# Shaping a minibinder against a plant SKP1-like protein

The target, an SKP1-like protein from flowering plants (Mesangiospermae): MSSLKKISLRSSDGEVFEVEEAVALESQTIKFLIEDDCAGSDIPISNVTSNILAKVLEYLKRHVEADDKAADDKAAADNDLKVFDAEFVKVDQKTLFDLILAANYLNIKGLLDLTCQTVADMIKGKTPEEIRKTFNIKNDFTPEEEEEVRRENAWAFE

The starting binder, 64 residues long: NKKREKKKKYYYRLMKELADGFKKKGKIKDKDLLLLIIRKILKVNIPDEDMIEEIIEEMEKYLQ

Predicted starting complex, target first:
Amino acid sequence: MSSLKKISLRSSDGEVFEVEEAVALESQTIKFLIEDDCAGSDIPISNVTSNILAKVLEYLKRHVEADDKAADDKAAADNDLKVFDAEFVKVDQKTLFDLILAANYLNIKGLLDLTCQTVADMIKGKTPEEIRKTFNIKNDFTPEEEEEVRRENAWAFE
Amino acid sequence: NKKREKKKKYYYRLMKELADGFKKKGKIKDKDLLLLIIRKILKVNIPDEDMIEEIIEEMEKYLQ
């Protein structure tokens, strides 16, 4: 029917993006806005800048395309998405946090899980001191407490 | 036991510090979003699921 129907989204800094409705509907927030308002006008996305919205739409377009391909070859589609997602999150920390905020605001579960997991993975295998340096956090552990945790989590520090 | 409680307290303090940092650096102020991130971090570092849930309960109180 109208898989080619276009939805206009306006970023917080005023840039307009035209996307297929199928892509826009992957956001529960945008889905509700479409259902409550006319699809013939710009849908304002007041908490997402243009550069971040562009990245969000890239993610959604690719995942919608993969869903279409899964009808023919699910294993190939899943593998392609795994590669895409791994490359998609190779971004600086500021962009990663901005994507987390956007995914949360737009209620895009897959993107939120991907980006939050990426933060967790950045910490994996690091000592508590290395983690604190990443986020400029004051160390209020005693030396004894640090050594005890280090011994009990030796697998994480090898 | 006493070692388990020390490990739990150590990670709880670290999670408080991380949550405060995420609020400041990441501008993440939504309590449920902070808890989601914290839970994912705990899961990659702590195999004891019961300890994770205990820490999350204390973090919920801290972040309210």

The binder meets the target with two helices and their connecting loop. Helix 1 runs past target Pro128, Arg132 and Phe135 and reaches Phe97, which the loop also touches. Helix 2 lies along target Ile100, Asn104, Cys116 and Ala120.

Every structure and outcome here comes from computer prediction, not from experiment. Each design adds binder mutations to the working design, the best so far, and is compared with it.

## Design 1: Glu17His and Lys27Trp

This pair leaves predicted binding about unchanged. In helix 1, His17 replaces a salt bridge to target Arg132 with a hydrogen bond and packing. In the loop, Trp27 reaches target Gln93, Phe97 and Phe135, where lysine only grazed Leu101. The added contacts bring no net benefit, so the starting binder stays.

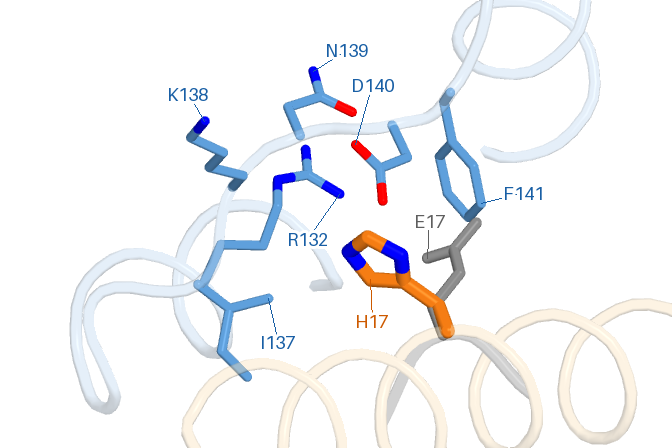
Glu17His near target Arg132 and Phe141, with the old binder overlaid on the new pose (old side chain gray, new orange, target residues blue). Each close-up shows one of several predicted models, with close polar atoms joined by dashes; the text follows the consensus of the predictions, so the two can differ.

## Design 2: Glu17Ile and Ile37Tyr

The result is a large predicted loss, with no reliable placement of the binder. Isoleucine cannot pair with target Arg132 as Glu17 does, and tyrosine may crowd target Cys116, where Ile37 of helix 2 rests. Either could be responsible.

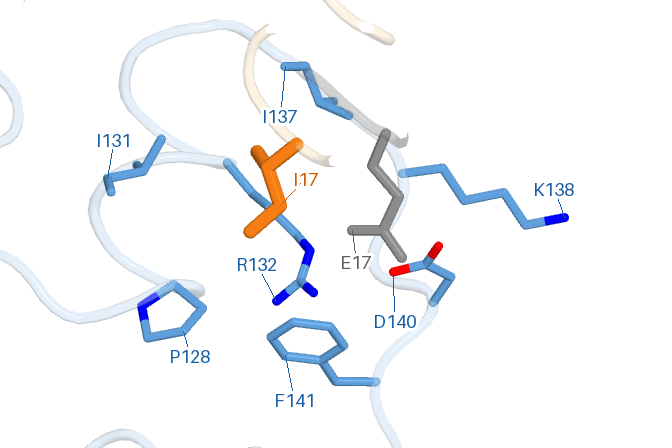
Glu17Ile beside target Ile131, Arg132 and Phe141.

## Design 3: Lys6Arg and Asn45Gln

These mutations are predicted to strengthen binding. Position 6 in helix 1 moves from target Glu148 to Trp155 and Ala156; arginine's flat, charged tip suits an aromatic neighbor. In helix 2, the longer Gln45 hydrogen-bonds to the backbone of target Ile123, which asparagine scarcely reached. Binder Lys7 and Tyr10 also gain contact with target Phe157. Both mutations enter the working design.

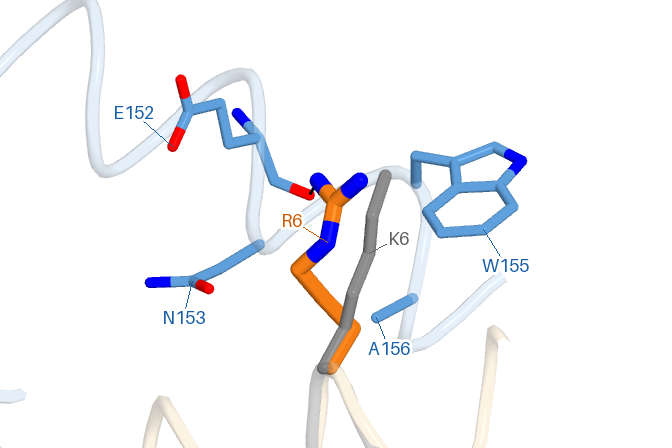
Lys6Arg near target Trp155 and Ala156, with the old binder overlaid on the new pose.

## Design 4: Tyr11Arg, Asp30Ser and Lys40Ala

The trio is far inferior by the score and yields no dependable pose. Tyr11 normally leans on target Phe157, while Lys40 forms a salt bridge with target Asp113 and covers Cys116 and Gln117. Losing these contacts probably matters more than changing Asp30, a loop residue that only brushes target Asn104.

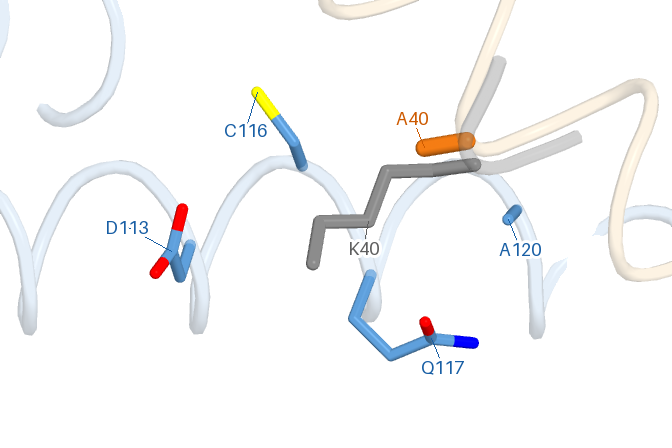
Lys40Ala facing target Asp113, Cys116 and Gln117.

## Design 5: Phe22Arg and Gln45Arg

This design is predicted to bind much worse, and its position on the target is uncertain. Phe22 of helix 1 sits among target Phe97, Val119 and Phe135, a greasy pocket where a charge is likely costly. Replacing Gln45 may also sacrifice its hydrogen bond to the target backbone.

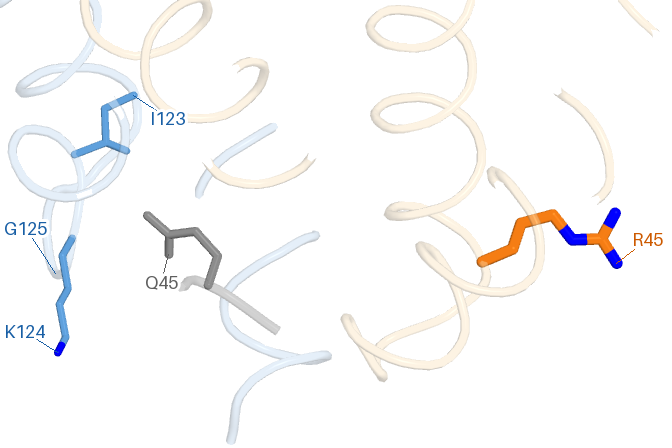
Gln45Arg near target Ile123 and Lys124, with the variant overlaid on the earlier design's pose.

## Design 6: Lys2Met and Tyr10Phe

The score hardly moves, and neither mutation is kept. Phe10 retains tyrosine's contacts with target Pro128, Asn153 and Phe157, suggesting that the hydroxyl is dispensable. Met2 finds no stable partner, but lysine only skimmed target Trp155 anyway.

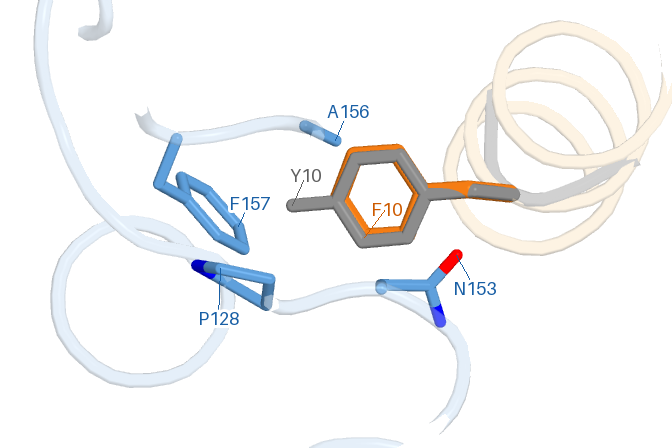
Tyr10Phe among target Pro128, Asn153 and Phe157.

## Design 7: Glu17Ile and Lys40Ser

Together these are predicted to weaken binding greatly. Ile17 gives up the salt bridge to target Arg132. The short Ser40 keeps target Cys116 but loses Asp113 and Gln117, and the binder shifts. Both mutations remove a charge pair, so their effects cannot be separated.

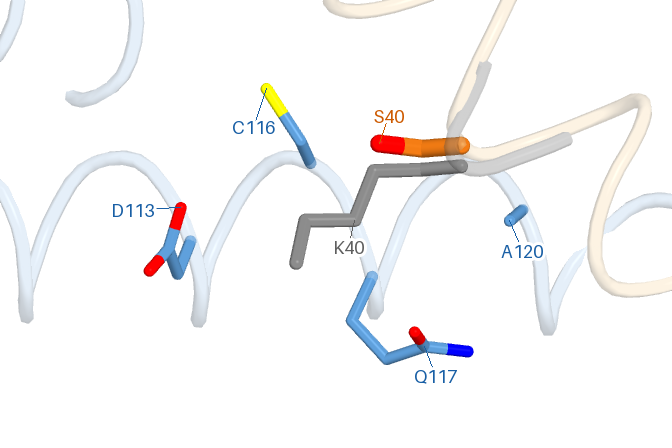
Lys40Ser opposite target Asp113, Cys116 and Gln117.

## Design 8: Lys3His and Lys7Tyr

There is no clear predicted gain or loss, so the working design stands. His3 holds target Trp155 but drops Ala156, and Tyr7 loses lysine's contacts with target Ala156 and Phe157. Some contacts at this end of helix 1 thus appear expendable.

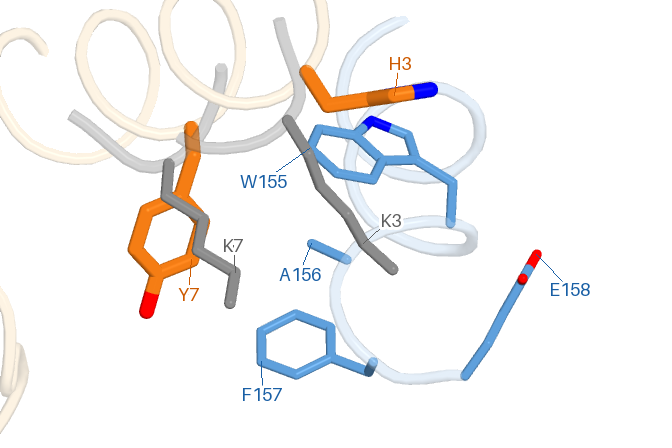
Lys3His and Lys7Tyr near target Trp155, Ala156 and Phe157.

## Design 9: Lys7Glu and Leu33Glu

A large predicted loss follows. Leu33 of helix 2 nestles against target Ile100 and Asn104, whereas glutamate makes only glancing contact in a shifted pose. Glu7 also lets go of the target, but design 8 tolerated that, so a charge beside nonpolar Ile100 is the likelier cause.

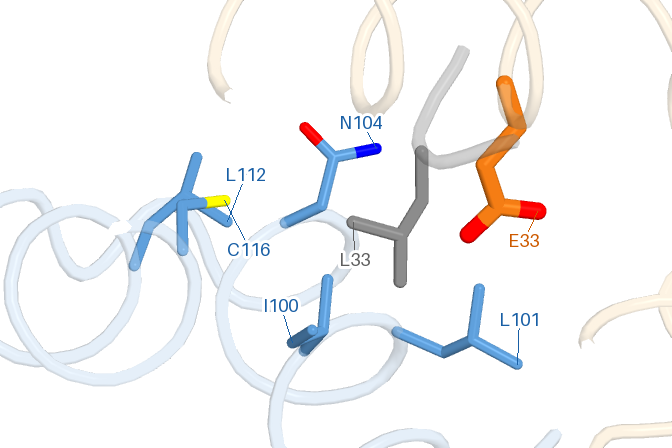
Leu33Glu near target Ile100, Leu101 and Asn104.

## Design 10: Lys27Leu and Lys40His

This pair is superior by the score and is carried forward. Leu27 gives the loop a hydrophobic contact with target Phe97 that lysine lacked. His40 loses the salt bridge to target Asp113 but still covers Cys116 and Gln117. Since alanine and serine appeared in much poorer designs, size may matter more than charge at position 40.

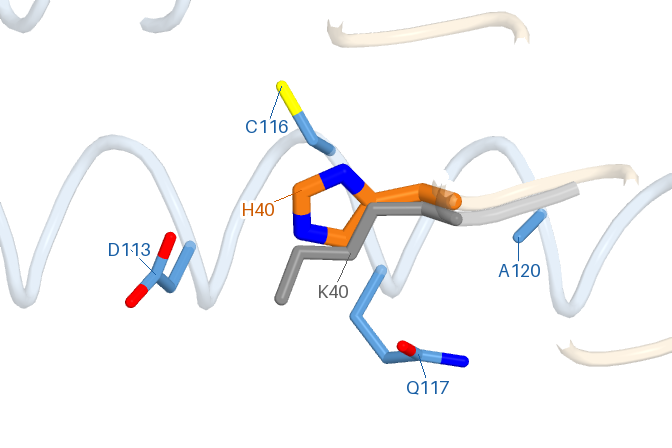
Lys40His beside target Asp113, Cys116 and Gln117.

## Design 11: Leu27Arg, Leu33Arg and Leu36Ile

Predicted binding weakens sharply, and the binder moves. Arg27 leaves target Phe97 and lands near the like charge of Lys94. Arg33 loses target Ile100, while Ile36 loses leucine's contacts with target Leu112 and Cys116. Three neighboring nonpolar contacts disappear at once, which plausibly unseats the loop and helix 2.

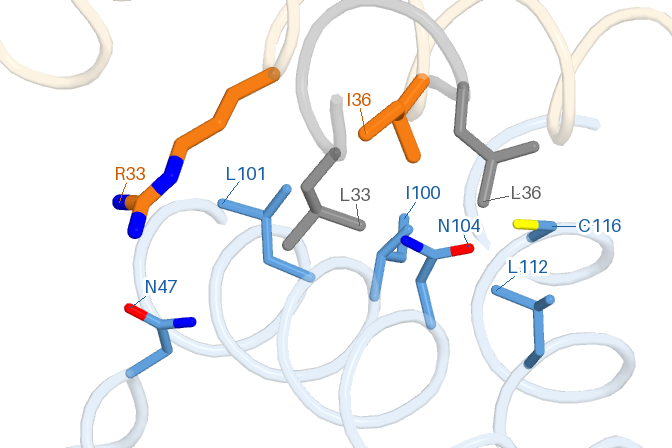
Leu33Arg and Leu36Ile near target Ile100, Asn104 and Leu112.

## Design 12: Phe22Trp, Leu36Tyr and Ile41Val

This combination is predicted to bind better and becomes the working design. The larger Trp22 keeps target Phe97 and Phe135 and adds Val119 and Ile123, apparently filling the pocket more fully. Tyr36 preserves packing with target Leu112 and Cys116 while hydrogen-bonding to Asp113. Val41 retains isoleucine's partners, target Ala120 and Ile123. The credit cannot be divided from this design alone.

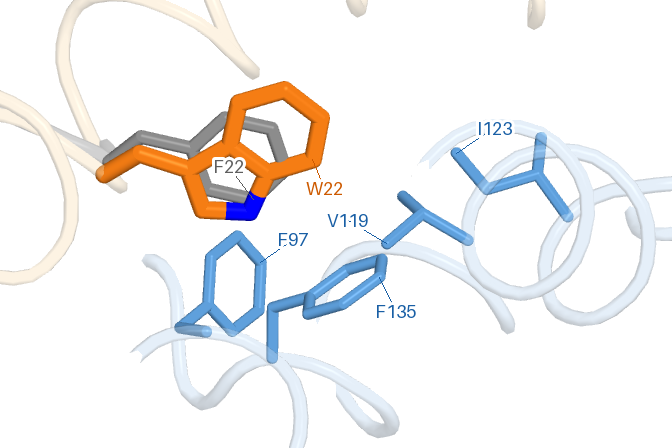
Phe22Trp among target Phe97, Val119, Ile123 and Phe135.

## Design 13: Trp22Phe and Leu27Ile

The outcome is a large predicted loss. Ile27 still touches target Phe97, but Phe22 no longer reaches target Val119 or Ile123. Binder Arg6 and Lys7 also lose contacts. This supports a role for tryptophan's size, although isoleucine's different branching could contribute.

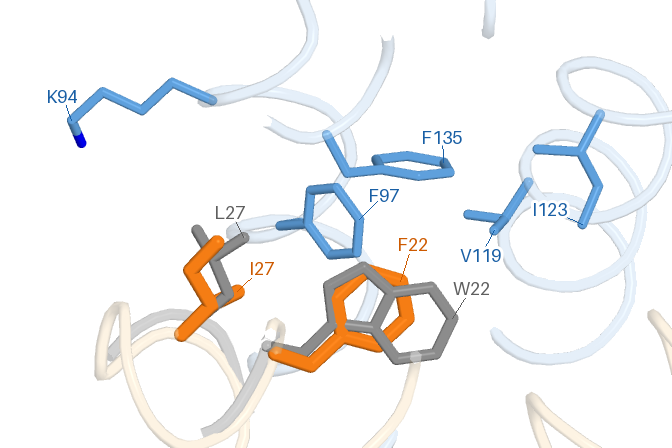
Trp22Phe and Leu27Ile around target Phe97, Val119 and Phe135.

## Design 14: Leu33Asp and Val44Ile

This design is much inferior by the score. In a displaced pose, Asp33 trades target Ile100 and Asn104 for Leu101, and Ile44 slides from target Lys124 toward Cys116 and Gln117, keeping Ala120. As in designs 9 and 11, a charge at position 33 accompanies the shift, making it the stronger suspect.

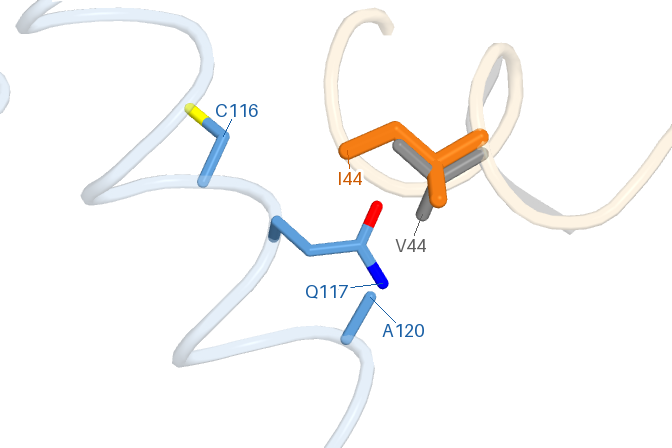
Val44Ile near target Cys116, Gln117 and Ala120, with the old binder overlaid on the new pose.

## Design 15: Arg6Asn, Glu17Asp and Val44Leu

These three are predicted to weaken binding. In the working design, Arg6 forms a salt bridge with target Glu152, hydrogen-bonds to Asn153 and lies against Trp155; the short Asn6 hardly reaches any of them. Asp17 keeps the salt bridge to target Arg132, and Leu44 adds target Asp121 to valine's contacts. Position 6 therefore offers the simplest explanation.

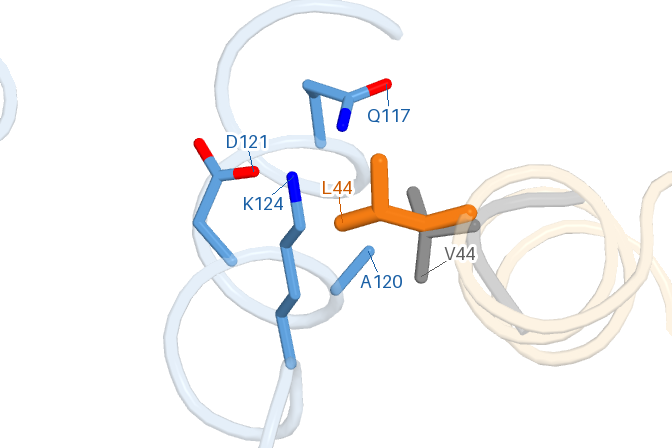
Val44Leu beside target Ala120, Asp121 and Lys124.

## Design 16: Lys2Gln, Arg6Lys and Lys25Gln

Predicted binding stays roughly level, and nothing is carried forward. Lys6 keeps the salt bridge to target Glu152 and contact with Trp155 but loses Asn153 and Ala156. Where lysines made little contact, Gln2 now meets target Trp155 and Gln25 hydrogen-bonds to the backbone of target Phe135 and Asn136. These additions may offset the losses.

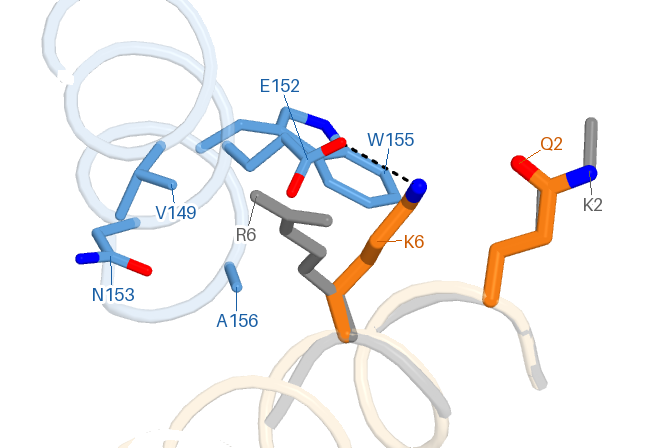
Arg6Lys and Lys2Gln near target Glu152 and Trp155.

## Design 17: Leu14Tyr and Lys25Tyr

The two tyrosines bring a predicted loss. In helix 1, Tyr14 touches target Pro128 and Ile131 just as leucine does, while Tyr25 remains as peripheral as lysine. Binder Tyr10 loses target Pro128, perhaps through crowding, but the contacts do not fully explain the result.

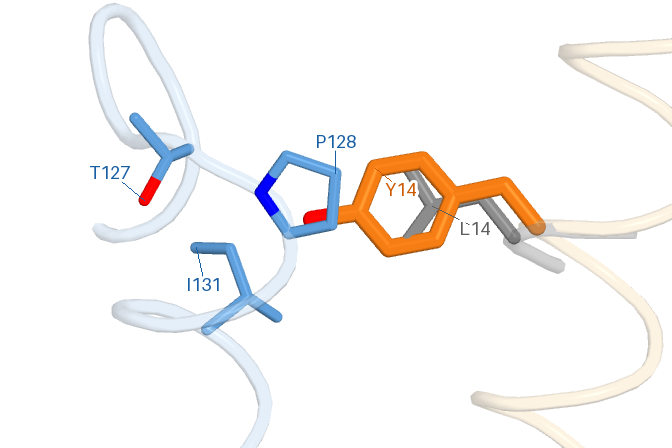
Leu14Tyr next to target Pro128 and Ile131.

## Design 18: Arg6His, Leu27Trp and Leu33Thr

This set is predicted to bind worse. His6 keeps arginine's partners but not its salt bridge to target Glu152. Trp27 retains target Phe97 and adds Gln93. Thr33 hydrogen-bonds to target Asn104 but gives up Ile100. The new contacts seem not to repay the lost charge pair and hydrophobic packing.

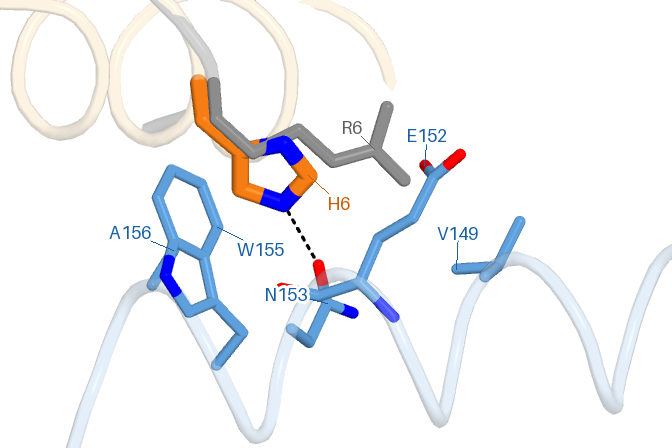
Arg6His among target Glu152, Asn153 and Trp155.

## Design 19: Trp22Phe, Lys25Leu and His40Lys

These mutations are inferior by the score. Phe22 loses target Ile123, while Leu25 picks up target Ile137. Lys40 restores the salt bridge to target Asp113 but loses histidine's packing on Cys116 and Gln117, and binder Ile37 leaves target Ile100 and Val119. Reduced central packing probably outweighs the additions.

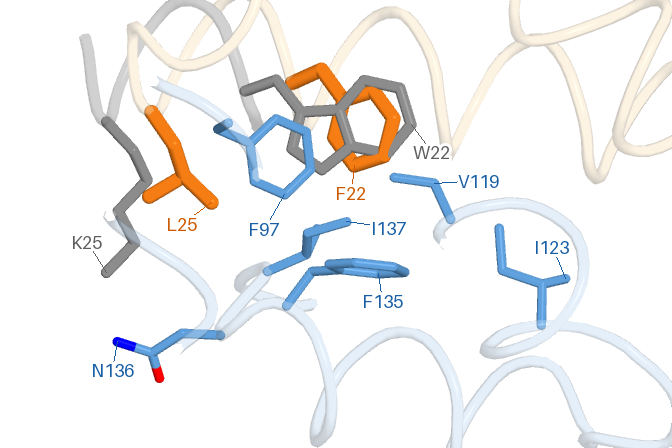
Trp22Phe and Lys25Leu near target Phe97, Ile123 and Ile137.

## The final design

Design 12 is the best overall: NKKRERKKKYYYRLMKELADGWKKKGLIKDKDLLLYIIRHVLKVQIPDEDMIEEIIEEMEKYLQ

It carries Lys6Arg, Phe22Trp, Lys27Leu, Leu36Tyr, Lys40His, Ile41Val and Asn45Gln. It is predicted to bind far better than the starting binder, with a confidently modelled interface.

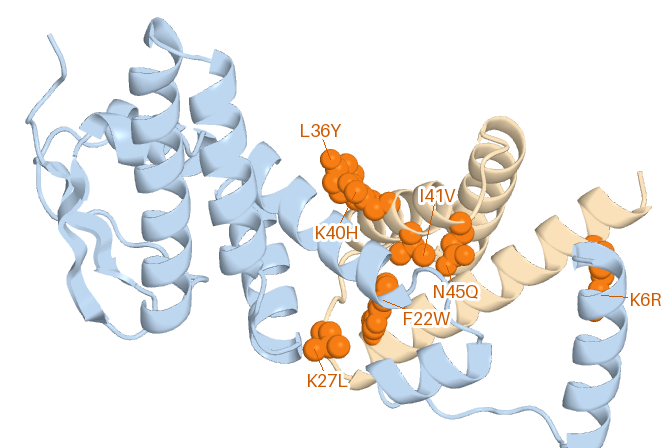
The final complex, with the target pale blue, the binder pale orange and side chains that differ from the start as orange spheres.

## What this target wants from a binder

The predictions favor a well-filled hydrophobic center, though mutations always came in groups, so individual roles are inferred. Binder position 22 does best with tryptophan against target Phe97, Val119, Ile123 and Phe135, flanked by leucines at 18 and 27. Along helix 2, the favored arrangement has Leu33 on target Ile100, Tyr36 and His40 over target Cys116, and valines at 41 and 44 beside target Ala120.

Around this center, the predictions favor a long, positive side chain at binder position 6 for target Glu152, an aromatic ring at 10 for target Pro128 and Phe157, and a polar partner at 17 for target Arg132. Binder Gln45 supplies a hydrogen bond to the target backbone.

They argue against charges at binder positions 22 and 33, replacing Trp22 with phenylalanine, isoleucine at 17 and very small residues at 40. Extra contacts at the rim do not by themselves ensure a predicted gain.